Researcher: The target is a bacterial protein with a HicB-like antitoxin domain. Its site is mostly helical, bordered by a strand and loops.

Target sequence: MNAIYKLPLILEPQPEGGYTITCPLLPNLITEADTLEEVIPNVSDALQALIEAYQDLNQPLPAVLMPI

Starting nanobody: QVQLVESGGGSVQAGGSLRLSCAASGNFSSLTAVGWFRQGPGKEREGVASIFRLTGSEYYTDSVKGRFTISQDNAKNTIYLQMNSLKPEDTAMYFCAGLVLYVGRTYRAYPKMYWGRGTQVTVSS

Here is the predicted structure of the unmutated complex.
């Protein structure tokens, strides 16, 4: 069964073009995108890497990422 | 690439305190998170405490909450673990760890861990 997450994203325009992307519910999720079309793929990719980082640090996932 | 060197280990009686230090060199600014792990006799290595450097988010395993404190001094590129109210079950080799989280606009993100050589902590009853 797939888990579905609803994550609010904050996009801040960069002076050089593109966006800095953060998530209030996941303060450690920080990434970037060149275009709006790249926001979702880049966030998904960074989220997967962050999940792996929590596992590598031997700490539990934040509650917002726990299934059910 | 980051190099990590622990110090401050030693022997102490139960109830005592020790402060571990981890000197980081190389590409220190690339570390996204730092932490301490330990491995006791006949046990698997376990995470003890960690901090995400940008946000300041801290984590402690349940057995050390209220007794251990992780901190950092960015001017000295050093990470600390203050260990108070030590118990015999805290006896272990303690390792400093650093995590770089590679995120980019056009490449796949991934984490990478760097490890120190460890420093021994022995708590006698």
């Amino acid at each position: 069964m797939n888990a579905i997450y609803k994550l609010p994203l904050i996009l801040e325009p960069q002076p050089e073009g593109g966006y800095t992307i953060t998530c209030p519910l996941l303060p450690n999720l920080i990434t970037e995108a060149d275009t709006l079309e790249e926001v979702i793929p880049n966030v998904s990719d960074a989220l997967q890497a962050l999940i792996e980082a929590y596992q590598d640090l031997n700490q539990p996932l934040p509650a917002v990422l726990m299934p059910i | 690439q980051v190099q990590l060197v622990e110090s401050g280990g030693g022997s102490v009686q139960a109830g005592g305190s020790l402060r571990l230090s981890c000197a980081a060199s190389g590409n220190f600014s690339s570390l996204t998170a730092v932490g301490w792990f330990r491995q006791g006799p006949g046990k698997e290595r376990e995470g003890v405490a960690s901090i995400f450097r940008l946000t300041g988010s801290e984590y402690y395993t349940d057995s050390v909450k209220g007794r251990f404190t992780i901190s950092q001094d960015n001017a000295k590129n050093t990470i600390y673990l203050q260990m108070n109210s030590l118990k015999p079950e805290d006896t272990a080799m303690y390792f400093c760890a650093g995590l770089v989280l590679y995120v980019g606009r056009t490449y796949r993100a991934y984490p990478k861990m760097y490890w120190g050589r460890g420093t021994q902590v022995t708590v006698s009853s």

Modeller: All structures and binding effects here are computed, not measured. Numbering is sequential along each chain, without an antibody scheme.

Researcher: The first nanobody mutant combines Phe52 to Asp, Leu101 to Tyr, Arg105 to Lys and Met113 to Ile. What happens?

Modeller: Phe52, Leu101 and Met113 cover the target helix around Leu50 and Leu57, while Arg105 forms salt bridges with target Glu32 and Asp34. The predicted effect is strongly negative. No reliable pose emerges, and no single mutation can be blamed.

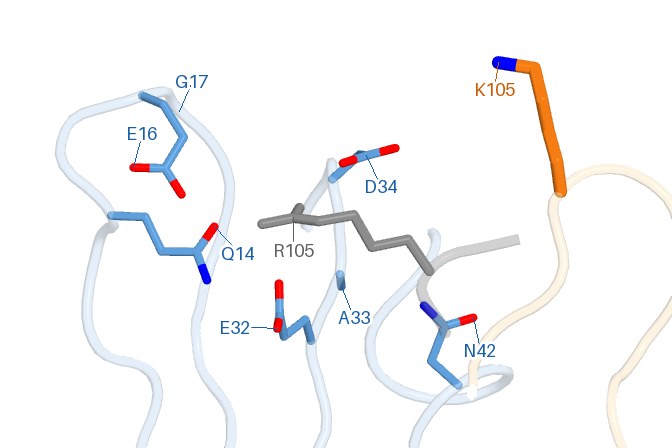
Arg105 to Lys, overlaid on the earlier pose near target Glu32 and Asp34, with the old side chain gray, the new orange and target residues blue. Throughout, dashed lines are the polar contacts of just the one model drawn; only those that persist from model to model count as bonds in the text.

Researcher: And Phe52 to Gln alone?

Modeller: This CDR2 ring rests against target Asn28, Leu50, Tyr54 and Leu57. Replacing it is expected to reduce affinity sharply. Docking becomes uncertain, probably because this largely hydrophobic patch needs a broad nonpolar partner.

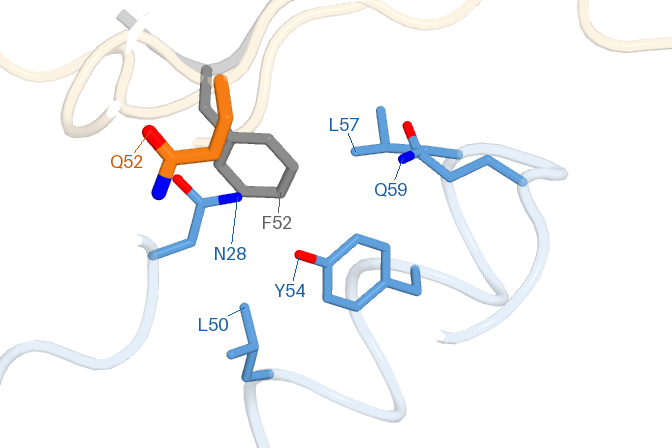
Phe52 to Gln, overlaid on the earlier pose near target Leu50, Tyr54 and Leu57.

Researcher: What about Tyr59 to Glu, Arg105 to Tyr, Arg108 to Lys and Ala109 to Pro?

Modeller: Tyr59 lies against target Gln59 and Pro60, Arg105 holds the acidic pair, and Arg108 and Ala109 meet target Asp45. Predicted affinity falls steeply, with no dependable pose. Proline cannot donate a backbone hydrogen bond, which may contribute.

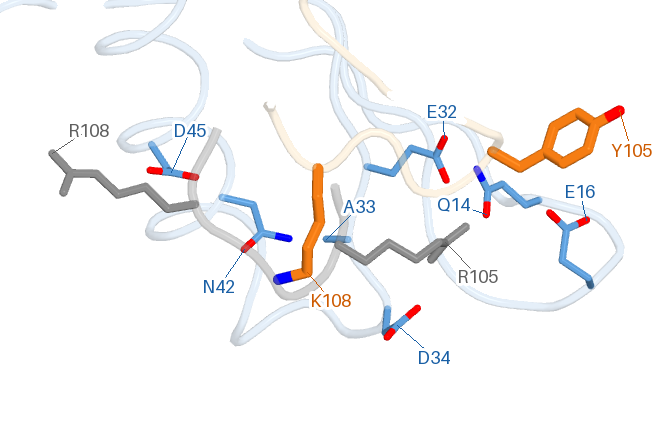
Arg105 to Tyr and Arg108 to Lys, overlaid on the earlier pose near target Glu32, Asp34 and Asp45.

Researcher: Ala33 to Ser, Val103 to Ala, Gly104 to Ala and Tyr110 to Gly?

Modeller: The originals only graze the target, near Leu57, Thr31, Asn42 and Ala49 respectively. The predicted effect is strongly negative, leaving placement unclear. Such light contacts don't explain it; loop shape might.

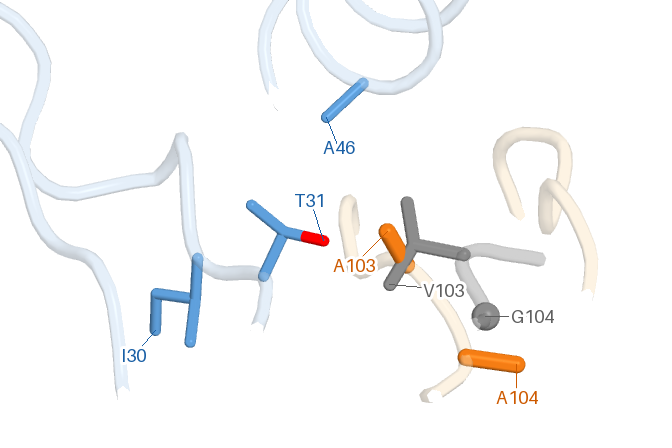
Val103 to Ala and Gly104 to Ala beside target Ile30, Thr31 and Ala46.

Researcher: Thr55 to Gln, Leu99 to Ile, Arg105 to Asn and Tyr107 to Arg?

Modeller: Thr55 hydrogen-bonds to target Asn28, Leu99 touches target Ala53 and Leu57, Arg105 makes its salt bridges, and Tyr107 brushes target Asp45. This mutant is expected to reduce affinity. Ile99 keeps its packing, but Asn105 and Arg107 find no steady partner and the Asn28 bond disappears. Lost polar contacts are a plausible cause.

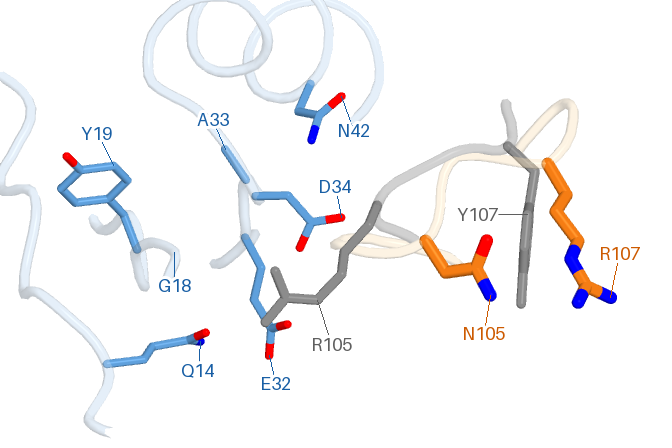
Arg105 to Asn and Tyr107 to Arg near target Glu32, Asp34 and Asn42.

Researcher: How does Met113 to Gln fare?

Modeller: Met113, in CDR3, sits against target Asp56 and Leu57. The predicted effect is negative. Glutamine hydrogen-bonds to Asp56 but leaves Leu57, and binder Ala109 loses target Asp45. Nonpolar cover seems worth more than the new bond.

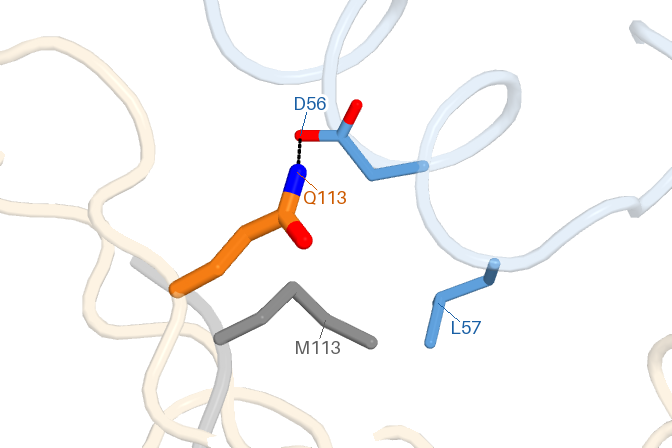
Met113 to Gln beside target Asp56 and Leu57.

Researcher: Thr55 to Gln, Tyr59 to Val, Leu101 to Ile and Tyr110 to Asp?

Modeller: Thr55 and Tyr59 contact the target loops, Leu101 meets target Ala49 and Leu50, and Tyr110 skims Ala49. A large affinity loss is predicted, without a credible pose. Removing both aromatic rings could be responsible, though neither change is isolated.

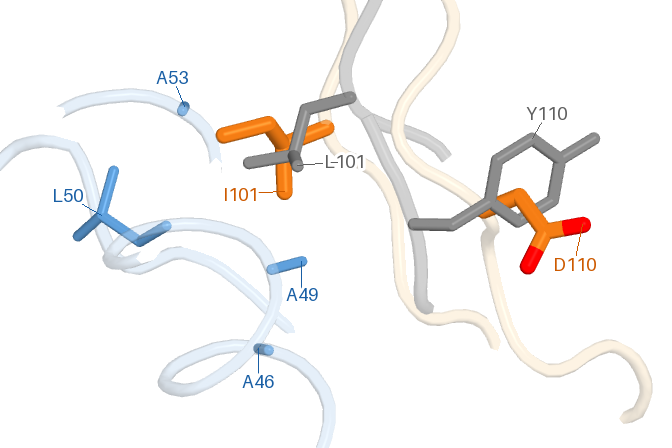
Leu101 to Ile and Tyr110 to Asp near target Ala49 and Leu50.

Researcher: Phe52 to Asn, Tyr59 to Thr, Arg105 to Ala and Arg108 to His?

Modeller: The originals touch the target's hydrophobic patch, Pro60 loop, acidic pair and, lightly, Asp45. The predicted effect is strongly negative. The complex is unresolved, perhaps because aromatic packing and charge pairing go together.

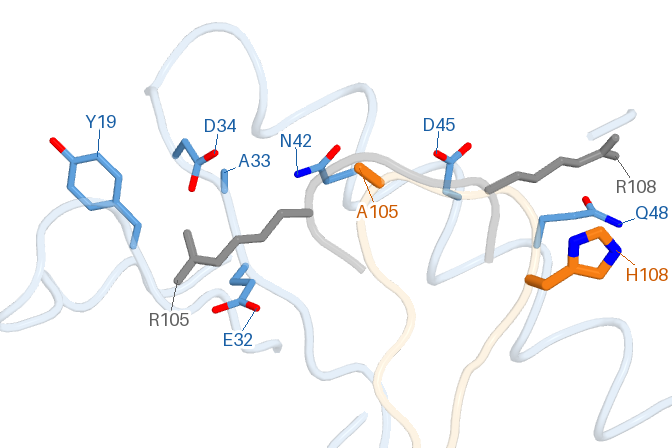
Arg105 to Ala and Arg108 to His near target Glu32, Asp34 and Asp45.

Researcher: Ser29 to Asp, Phe52 to Trp, Thr55 to Asp and Tyr110 to Arg?

Modeller: Ser29 has no steady contact, Phe52 covers the hydrophobic patch, Thr55 meets target Pro27 and Asn28, and Tyr110 skims target Ala49. Predicted affinity is about unchanged. Tryptophan keeps the packing and hydrogen-bonds to target Gln59, while Asp55 retains a bond to Asn28, so both seem tolerated.

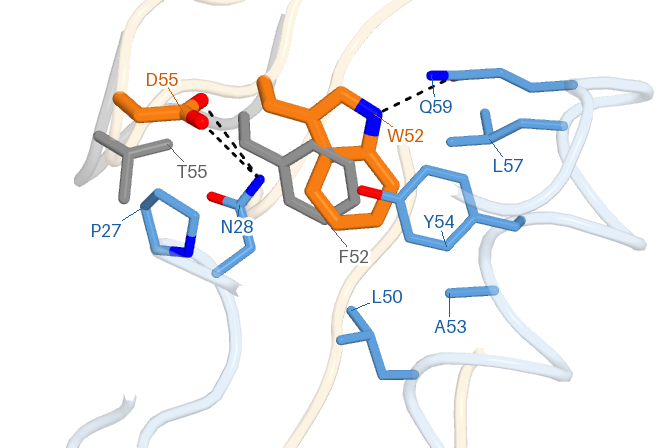
Phe52 to Trp and Thr55 to Asp near target Asn28, Tyr54 and Gln59.

Researcher: What does Ser50 to Ala do?

Modeller: Ser50, in CDR2, hydrogen-bonds to target Gln59. The mutation is expected to reduce affinity greatly. No trustworthy pose remains, suggesting that the hydroxyl helps anchor the binder.

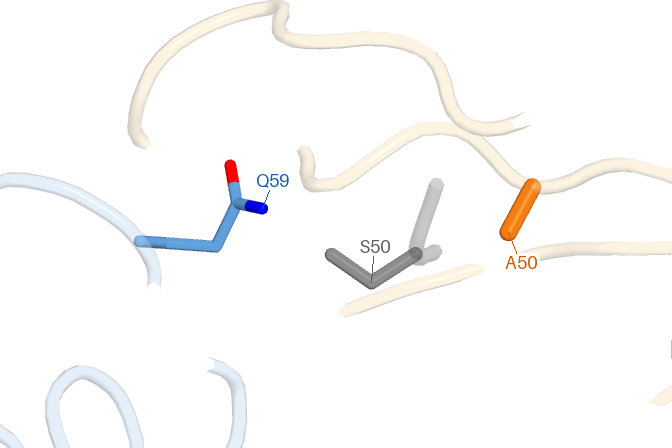
Ser50 to Ala beside target Gln59.

Researcher: And Arg108 to Pro?

Modeller: Arg108 only brushes target Asp45. The predicted effect is positive, and this mutant replaces the starting design as the running best. Proline touches just as lightly, but binder Tyr107 settles against Asp45, while Arg105 loosens from the acidic pair. Proline may favor a suitable CDR3 shape.

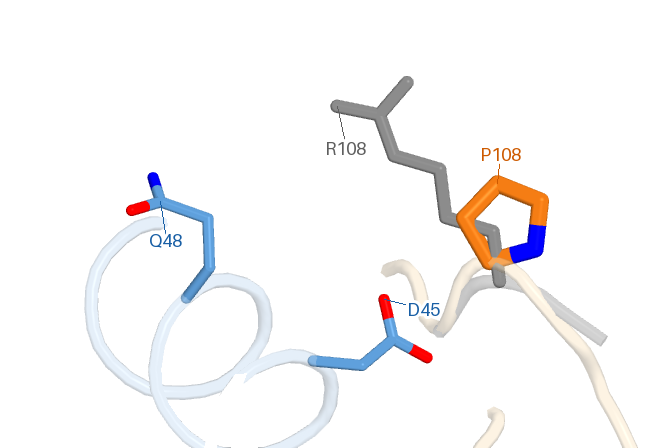
Arg108 to Pro near target Asp45 and Gln48.

Researcher: On that background, Ala109 to Ser?

Modeller: Ala109 contacts target Asp45, including through a backbone hydrogen bond. The predicted effect is neutral, so alanine stays. Serine adds a side-chain bond to Asp45, perhaps offset by the cost of shedding water.

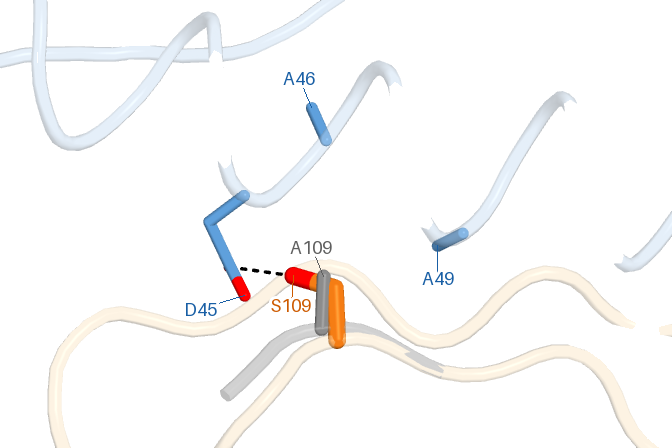
Ala109 to Ser near target Asp45, Ala46 and Ala49.

Researcher: Thr32 to Asn?

Modeller: Thr32, in CDR1, has no steady target partner. Expected affinity stays level, and the mutation is not kept. Asparagine finds no partner either, which probably explains it.

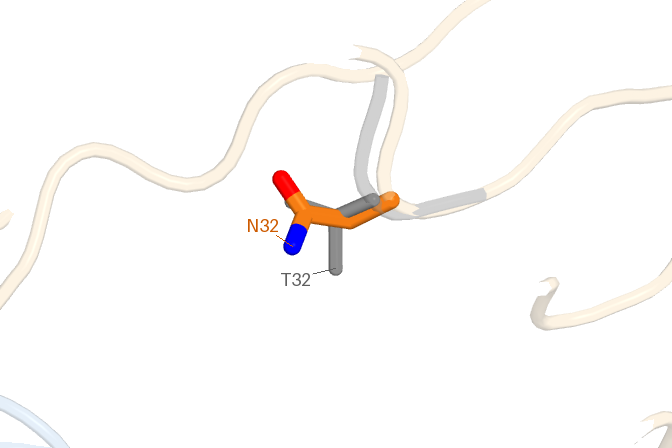
Thr32 to Asn, with no target residue close enough to draw.

Researcher: Tyr59 to His, Leu99 to Ile, Leu101 to Ala and Val103 to Asn?

Modeller: Tyr59 meets the target's Pro60 loop, and the others line its helix from Ala46 to Leu57. This mutant is expected to reduce affinity severely. Its pose is uncertain; thinner hydrophobic cover is a possible reason.

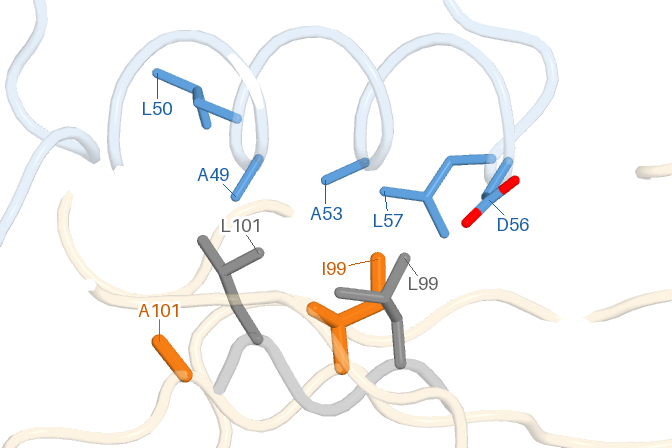
Leu99 to Ile and Leu101 to Ala near target Leu50, Ala53 and Leu57.

Researcher: Thr32 to Asn, Phe52 to Trp, Gly104 to Ser and Arg105 to Lys?

Modeller: Thr32 is free, Phe52 covers the hydrophobic patch, Gly104's backbone bonds to target Thr31, and Arg105 now only grazes target Glu32. The combination is expected to enhance affinity and becomes the running best. Trp52 reaches target Ala53 and bonds to Gln59, and Lys105 forms salt bridges with Glu32 and Asp34. These gains may outweigh the lost bonds to target Thr31 and Asn28, but credit cannot be divided.

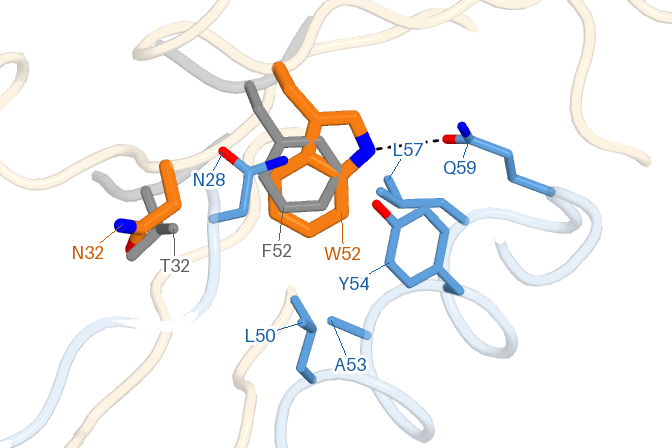
Phe52 to Trp and Thr32 to Asn, with target Leu50, Tyr54 and Gln59.

Researcher: What about Ala109 to Ser in this setting?

Modeller: Ala109 still holds target Asp45. Predicted affinity hardly moves, so the running best stands. The serine bond returns and binder Tyr107 engages target Pro41 and Asn42, but Lys105 loses its Glu32 bridge, possibly cancelling the gains.

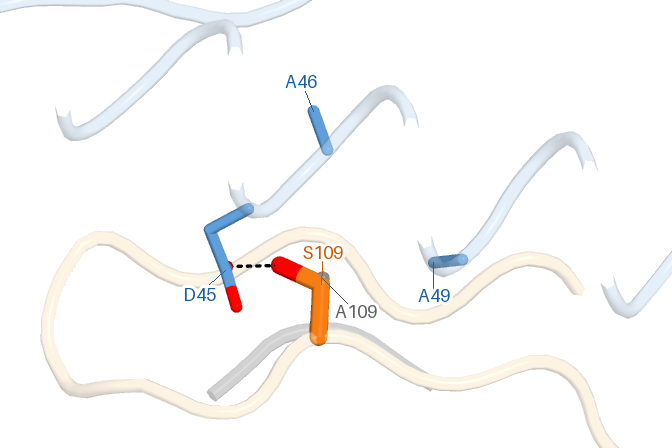
Ala109 to Ser beside target Asp45 and Ala49.

Researcher: Leu101 to Ile, Thr106 to Tyr, Tyr107 to Arg and Ala109 to Ser?

Modeller: Leu101 touches target Ala49, Leu50 and Ala53, Thr106 lacks a steady partner, Tyr107 brushes target Asp45, and Ala109 bonds to it. The predicted effect is positive, and all are kept. Ile101 retains Leu50 and Ala53, Tyr106 grazes target Asp34, and Ser109 adds its bond. Arg107 lies along target Pro41 and Asp45 and hydrogen-bonds to Asn42. It found no partner in the earlier mutant, so its fit probably depends on the surrounding loop.

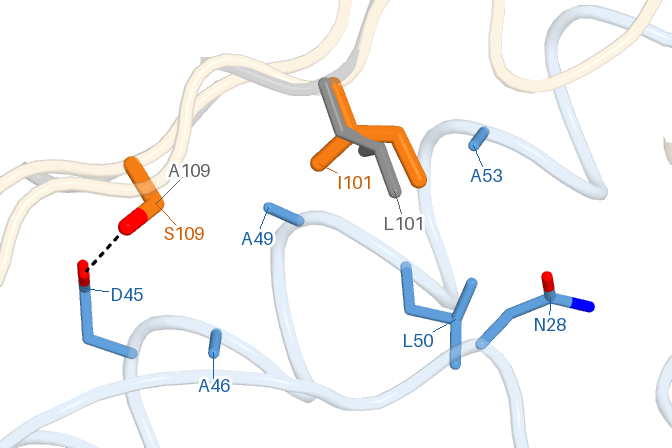
Leu101 to Ile and Ala109 to Ser near target Asp45, Leu50 and Ala53.

Researcher: Which design is best overall?

Modeller: That last mutant, with predicted affinity far above the start. It carries Asn32, Trp52, Ile101, Ser104, Lys105, Tyr106, Arg107, Pro108 and Ser109.

Final sequence: QVQLVESGGGSVQAGGSLRLSCAASGNFSSLNAVGWFRQGPGKEREGVASIWRLTGSEYYTDSVKGRFTISQDNAKNTIYLQMNSLKPEDTAMYFCAGLVIYVSKYRPSYPKMYWGRGTQVTVSS

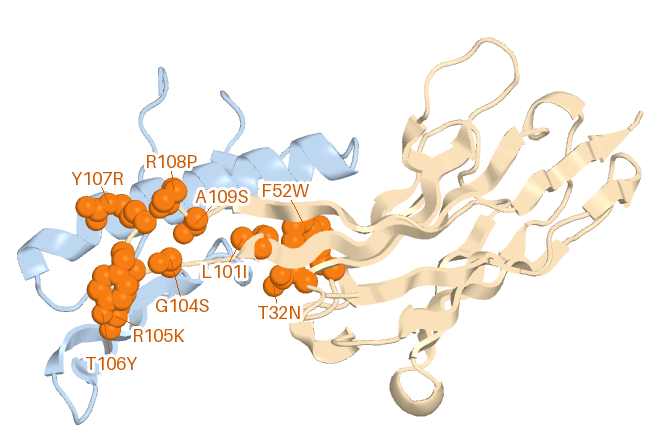
The final complex, with the target pale blue, the binder pale orange and side chains differing from the start as orange spheres.

Researcher: What does this target want from a binder?

Modeller: The predictions favor hydrophobic cover over target Leu50, Ala53, Tyr54 and Leu57: an aromatic ring at binder position 52 and nonpolar side chains at 99, 101 and 113. Alongside, binder Ser50 supplies a hydroxyl for target Gln59, with Tyr59 and framework Phe37 packing nearby.

Toward the target's acidic edge, they favor a positive residue at binder position 105, proline at 108 and a backbone bond from 109 to target Asp45. Trp52, Lys105 and Arg107 are supported only in combinations, and Ser109 alone is neutral.

They argue against glutamine at 52 or 113 and against removing the Ser50 hydroxyl. Every mutant replacing binder Tyr59 also fares badly, though always with other mutations present.